# Fitting an antibody Fv to a lysine-rich face of ribosomal protein L17

The site on 50S ribosomal protein L17 from the Parcubacteria group posed a mixed chemical problem. Its helices and loops interleaved lysines and an arginine with hydrophobic side chains and glutamates, so a binder had to accommodate both signs of charge while covering nonpolar surface. Every structure and effect described here was computed, and no binding was measured.

Target sequence: MKRGNIPKFGRTMDRRSAMHKALATALIEHGRIKTTEAKGKALVKFMSKLTRQAKKETISSKRELAKILGDKAIKQLATIMPKLSLKGGCVRLIRLGQRKSDAASMVFVELIENSVK

Starting Fv: VH: DVQLQESGPSLVKPSQTLSLTCSVTGDSVSKNAWSWIRKFPGNRLEYMGYVAYDGGARYNPSLKSRISITRDTSKNQYYLDLNSVTTEDTATYYCANALLQYWGQGTLVTVSA VL: DIVLTQSPATLSVTPGNSVSLSCRASQSISTFLHWYQQKSHESPRLLIKFANELVSGIPSRFSGSGSGTDFTLSINSVETEDFGMYFCQQLGGLPTTFGGGTKLEIK

Folding the sequences together gives this model.
């Protein structure tokens, strides 16, 4: 069955949005999470948007983040913001191979604390 | 654990550049972001700006044309340069981490002819 | 800039009594407000993060409340070591700004 031929459902979009929020919240709180490669790639894109908003450091950007994240996650993001790069990407994906139970491709997704050159 | 100490001149003449050094121990300047804050006579605090651990800096817009915050990771120090000072720049200057949890002792800088 | 107005400017209290200090923001800052204490000849000391989160090592007689534009720092049973200046700070938007302070002094 082709994924592109399935009609979009409101509930499916709500579940996807909740998944991104939960994964982003976990990443912000723990700095690194383990997940499937598909979820990890989606999380990287989602976090790139969130960190771009956070780097603006305005009331307006915090209000936009509040539409997406809970208060705890936003406070934690503000706390770790000084440890995130202003000039580059803040998130990376590390491949781990397949999980034995179902052979899913697994990854770590982690916040890049700093780059030492 | 983390300690910060300001150093520099206590007297600067009008129109000169105020230059201060913050020496950091217990943490690496290259791994965190670091701020400058000043307190004017009359107890008004002003956030001046910060340098991020990747070397980027952000400044209070009121100081943008006059301020520079830089660092030297090999010396574990970061710096404040404030150009074209006037007597209104007389204040106690503090260095602090970006979260303003760890502060230096502060150094009074008087701008006077 | 977001303006923070602290009141009263001076608060006289007998040790053992409780006090509340006010900080009001010119626009909503959610809970992005910190409280600091500064004693004479000392640097500021962070007491409360994000309106109500007590910093590790700060006595439990300190507490914070509020959100939006109206915030309160409370000190239950003031001790002699608590006298000094108290500042609020907003982290809602750049530039971060501070209130004008409240001086807590012995009555």

Numbering runs sequentially along each chain, without an antibody scheme. Binder residues carry VH or VL, and unmarked residues belong to the target. At the start, VL lay mainly against helical residues from Ile59 to Lys75, VH covered Pro82 to Lys87, and both chains reached Glu57. A script chose the mutations, and each mutant was compared with the running best.

## VL against the helices

Once VL Leu91 to Val was adopted in CDR-L3, the Fv was predicted to bind more tightly. The leucine's backbone had hydrogen-bonded to Lys62, whereas the valine only grazed that residue, so the contacts did not explain the gain. The mutant became the running best.

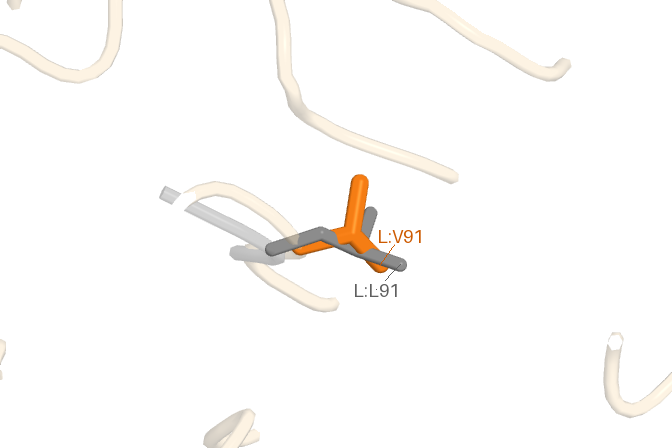
VL Leu91 to Val, with the old side chain gray and the new one orange; target residues, blue in the close-ups, were too distant to draw here. In every panel, a dashed line is a polar contact in that particular model; the text goes by what most predictions agree on, which may be fewer bonds.

For VL Phe32 to Ile in CDR-L1, the model expected binding to fall steeply. The ring had rested on Lys62 and Ile74, and isoleucine hardly reached either. Small gains elsewhere came with lost hydrogen bonds from VL Gly92 to Lys62 and VH Asp54 to Lys87. Hydrophobicity alone seemed insufficient without the ring's reach and breadth, and the phenylalanine stayed.

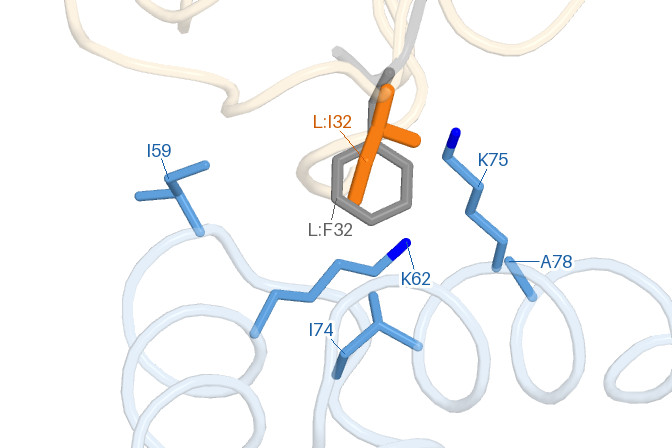
VL Phe32 to Ile, with target Ile59, Lys62, Ile74, Lys75 and Ala78.

The verdict on VL Ser28 to Gly with VL Phe50 to Pro was much worse predicted binding. The serine's backbone had bonded to Arg63, and the CDR-L2 phenylalanine had lain against Lys75. The mutant could not be placed reliably, so its new contacts were unknown. Glycine might have loosened one loop, or proline distorted the other while removing its ring. Both were dropped.

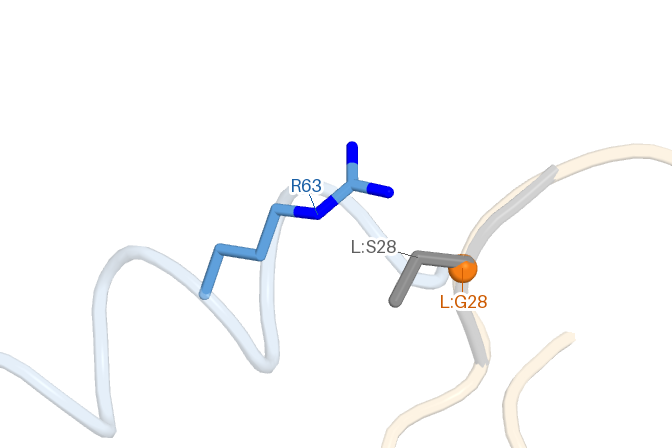
VL Ser28 to Gly near target Arg63, laid onto the earlier design's pose.

## The Glu57 edge and the aromatic contacts

With VH Arg58 to Glu and VL Gly92 to Gln in place, the Fv was predicted to bind far more loosely. The CDR-H2 arginine had formed a salt bridge with Glu57, bonded to the Lys55 backbone and touched Leu86. The glycine's backbone had bonded to Ile59 and Lys62. No dependable pose emerged, and the pair was discarded. An acid facing Glu57 was a plausible cause, but so was crowding where the glycine had been.

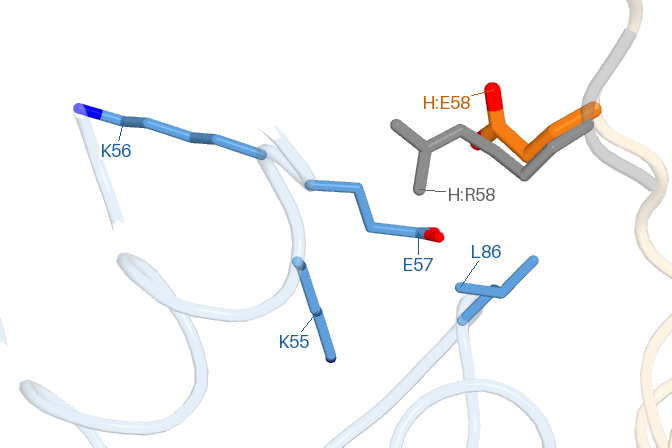
VH Arg58 to Glu with target Lys55, Lys56, Glu57 and Leu86, laid onto the earlier design's pose.

For VH Lys31 to Val with VL Phe32 to Asp, binding was expected to drop sharply. The CDR-H1 lysine had held no lasting contact in the running best, which made the ring on Lys62 and Ile74 the likelier loss. An aspartate, although opposite in charge to Lys62, would offer little nonpolar surface. The pose was too uncertain to check this, and neither mutation was kept.

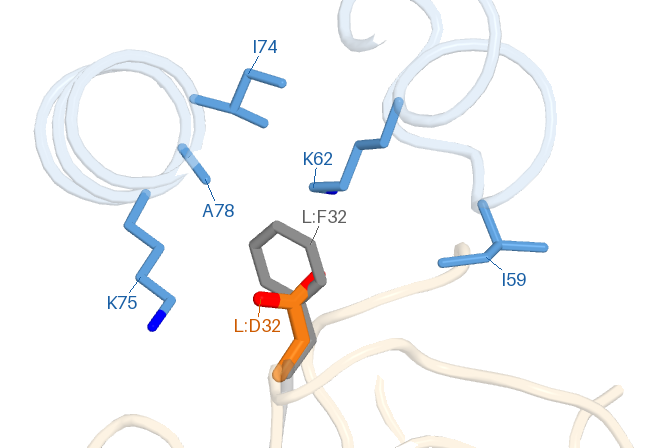
VL Phe32 to Asp with target Ile59, Lys62 and Ile74, laid onto the earlier design's pose.

VH Tyr50 to Phe in CDR-H2 came out worse in predicted binding. The tyrosine had hydrogen-bonded to Glu57 and pressed against both it and Leu86, while phenylalanine kept only Leu86. VH Arg58 also slipped off Leu86, though VL Ile29 reached Ile59. Since only a hydroxyl had been removed, its bond to the carboxylate probably mattered. Tyrosine was retained.

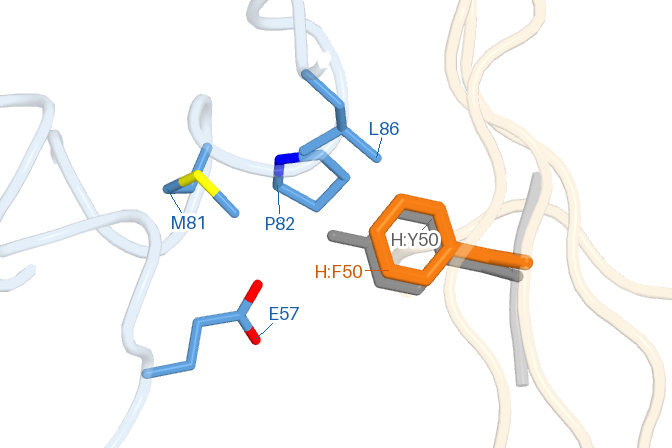
VH Tyr50 to Phe, with target Glu57, Met81, Pro82 and Leu86.

Once VH Asn32 to Arg and VL Phe32 to Leu were introduced, modelled binding became far looser. The CDR-H1 asparagine had merely brushed Lys83, but the arginine lay against Lys117, bringing like charges together. Leucine scarcely touched Lys62 and lost Ile74, and VL Leu94 no longer packed against Glu57. Repulsion and the missing ring could each have contributed, and the pair was set aside.

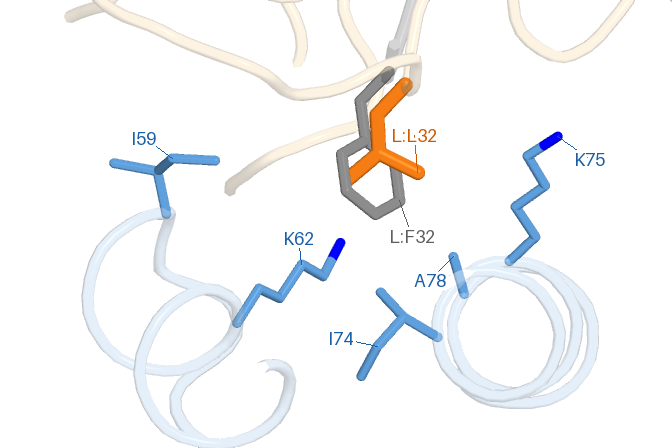
VL Phe32 to Leu, with target Ile59, Lys62, Ile74, Lys75 and Ala78.

For VH Gly55 to Val with VL Phe50 to Lys, the model expected a large fall in binding. The glycine had been just within reach of Lys87, and the ring had covered Lys75. With no trustworthy pose, the causes remained conjecture: valine might have strained CDR-H2, and lysine would have put a positive charge beside Lys75. Neither was carried forward.

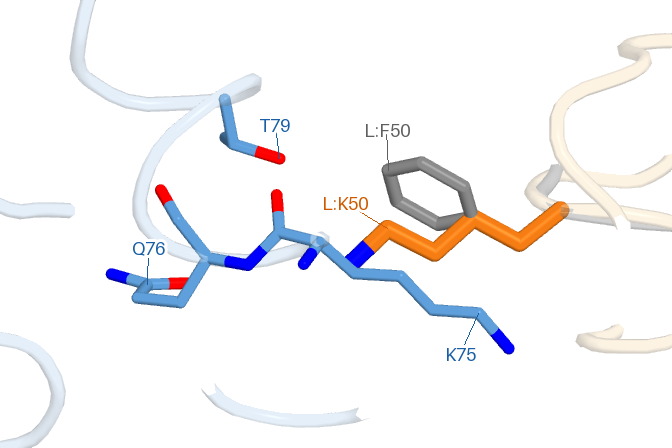
VL Phe50 to Lys with target Lys75, Gln76 and Thr79, laid onto the earlier design's pose.

VL Phe50 to Leu, made alone, gave much worse predicted binding. Leucine still lay against Lys75, so the contacts did not account for the drop. An aromatic face may suit a lysine's long chain and charged tip better than an aliphatic group does, a reading that also fitted the proline and lysine mutants. The ring stayed.

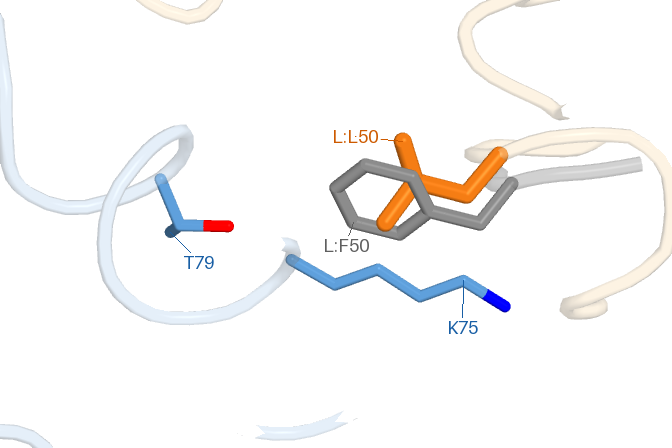
VL Phe50 to Leu, with target Lys75 and Thr79.

## Around Ile59 and Arg63

With VH Gly56 to Ser and VL Ser28 to Ala, the Fv was predicted to bind about as before. The new CDR-H2 serine settled on Leu86, which the glycine had only skimmed, while VH Tyr50 lost that contact and VH Asn32 gained a bond to Lys83. Alanine preserved the bond to Arg63, as a backbone interaction would allow. The changes may have been minor or offsetting, and the running best stood.

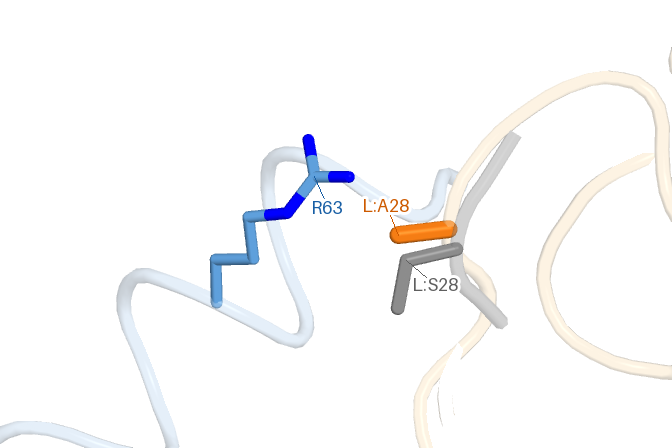
VL Ser28 to Ala, with target Arg63.

For VL Ser30 to Asp with VL Gly93 to Thr, binding was expected to rise. Both original residues had made only glancing contact. The aspartate in CDR-L1 formed a salt bridge with Arg63 and leaned on Ile59, while the threonine in CDR-L3 met Thr58 and bonded to the Ile59 backbone. VL Ser28 gained a bond to Arg63, and VL Phe32 reached Ile59. Both mutations plausibly supplied partners for polar groups, though their shares could not be separated. Both entered the running best.

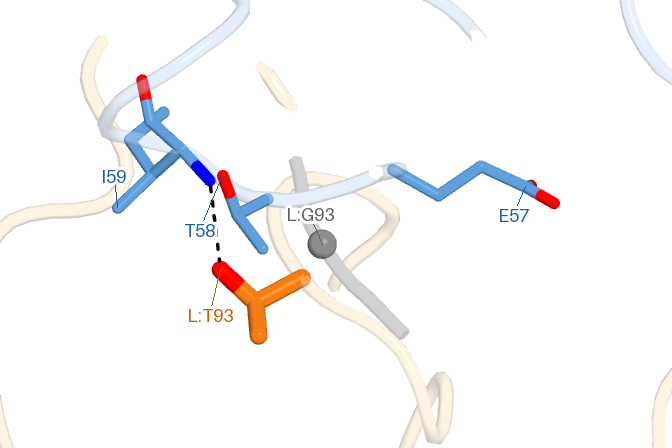
VL Gly93 to Thr, with target Glu57, Thr58 and Ile59.

## The stretch from Pro82 to Lys87

VH Asp54 to Trp with VL Thr93 to Ala proved far worse in predicted binding. The CDR-H2 aspartate had bonded to Ser85 and the backbones of Leu86 and Lys87, whereas tryptophan simply lay over Ser85 and Leu86. Alanine gave up the threonine's hold on Thr58 and Ile59. A new bond from VH Tyr53 to the Ile112 backbone evidently did not compensate. Polar anchors had gone from both chains, so neither loss could be singled out, and both mutations were rejected.

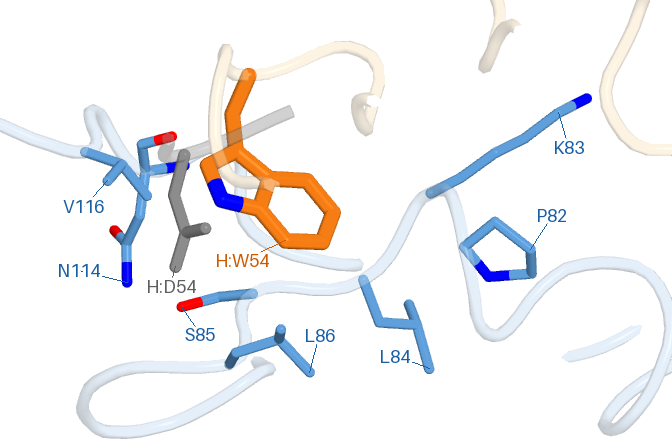
VH Asp54 to Trp, with target residues including Leu84, Ser85 and Leu86.

Once VH Ala52 to Gln and VH Leu99 to Asn were adopted, the Fv was predicted to bind more tightly. The CDR-H2 alanine had touched only Leu86. Glutamine bonded to the backbones of Pro82, Leu84 and Leu86 and nestled against Pro82, Ser85 and Leu86, while VH Tyr53 withdrew from Lys83 and Leu84. In CDR-H3, asparagine largely surrendered the leucine's contact with Thr79. The glutamine, whose amide can both donate and accept hydrogen bonds, was the likelier source of the gain, but it was not tested alone. The pair became part of the running best.

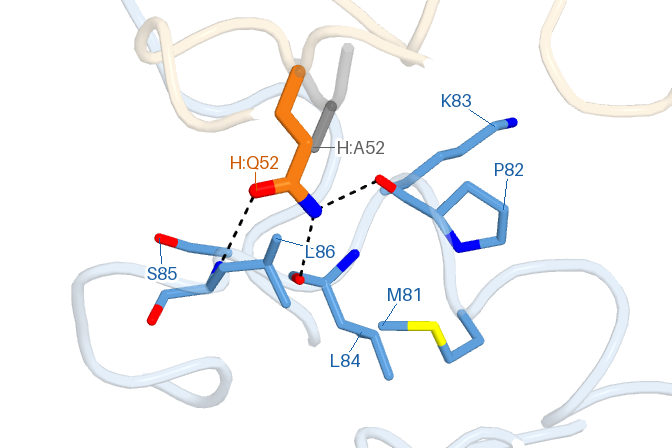
VH Ala52 to Gln, with target Met81 through Leu86.

For VH Asn32 to Val, the model expected binding to fall. Both side chains rested on Lys83, but VH Gln52 lost its contact with Ser85 and its bond to the Leu86 backbone, and VH Tyr50 left Pro82. VH Ala33 and VH Asp54 gained bonds to the target backbone, so the contacts gave no clear explanation. The branched valine may have shifted the neighboring loops. Asparagine was kept.

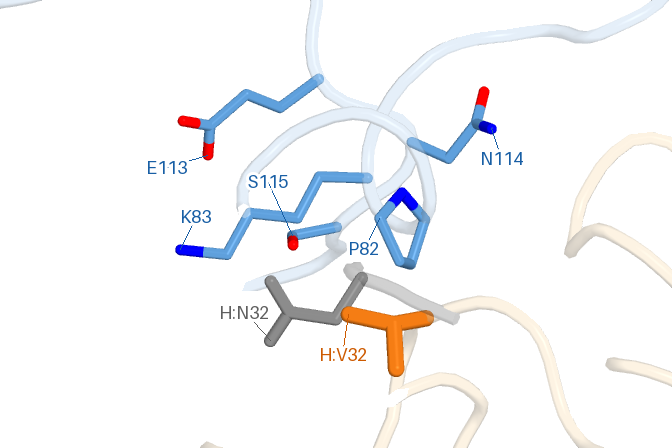
VH Asn32 to Val, with target Pro82, Lys83 and Glu113 through Ser115.

VH Gly55 to Ala with VL Val91 to Ile left predicted binding about the same. Alanine, like glycine, only brushed Lys87. Isoleucine restored the backbone bond to Lys62, while VH Gln52 lost its packing on Pro82. Both modest enlargements seemed tolerated, but they brought no advantage and were not taken up.

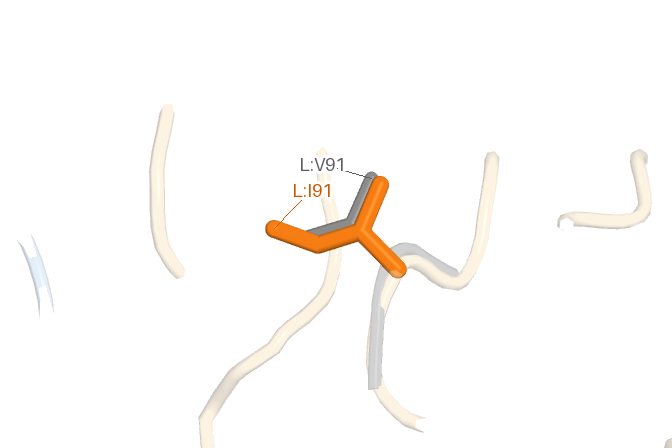
VL Val91 to Ile, with no target residue near enough to draw.

## What the target asked of a binder

The best design overall carried VH Ala52 to Gln, VH Leu99 to Asn, VL Ser30 to Asp, VL Leu91 to Val and VL Gly93 to Thr. It was predicted to bind far better than the starting Fv, with a confidently modelled interface.

Final Fv: VH: DVQLQESGPSLVKPSQTLSLTCSVTGDSVSKNAWSWIRKFPGNRLEYMGYVQYDGGARYNPSLKSRISITRDTSKNQYYLDLNSVTTEDTATYYCANANLQYWGQGTLVTVSA VL: DIVLTQSPATLSVTPGNSVSLSCRASQSIDTFLHWYQQKSHESPRLLIKFANELVSGIPSRFSGSGSGTDFTLSINSVETEDFGMYFCQQVGTLPTTFGGGTKLEIK

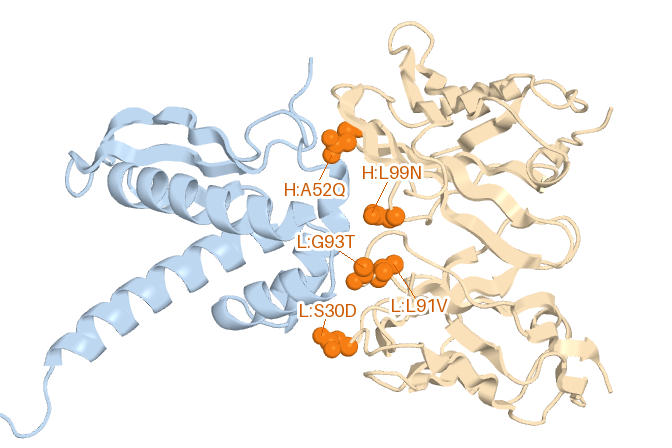
The final complex, with the target pale blue, the Fv pale orange and the side chains that differ from the start as orange spheres.

The predictions favored aromatic rings against the helices, with VL Phe32 over Ile59, Lys62 and Ile74, and VL Phe50 on Lys75. They also favored local charge matching: VH Arg58 and the VH Tyr50 hydroxyl at Glu57, VL Asp30 at Arg63, and VL Glu53, which was never varied, at Lys75. Exposed target backbone appeared to suit hydrogen-bonding side chains, namely VH Gln52 and VH Asp54 along Pro82 to Lys87, and VL Thr93 at Ile59. Valine was preferred to leucine at VL 91, and asparagine to valine at VH 32, for reasons the contacts left unclear.

The clearest things to avoid were aliphatic replacements for either VL ring and removal of the VH Tyr50 hydroxyl. Less certainly, because the evidence came from paired mutations, the predictions also disfavored setting like charges together and trading polar anchors for nonpolar side chains.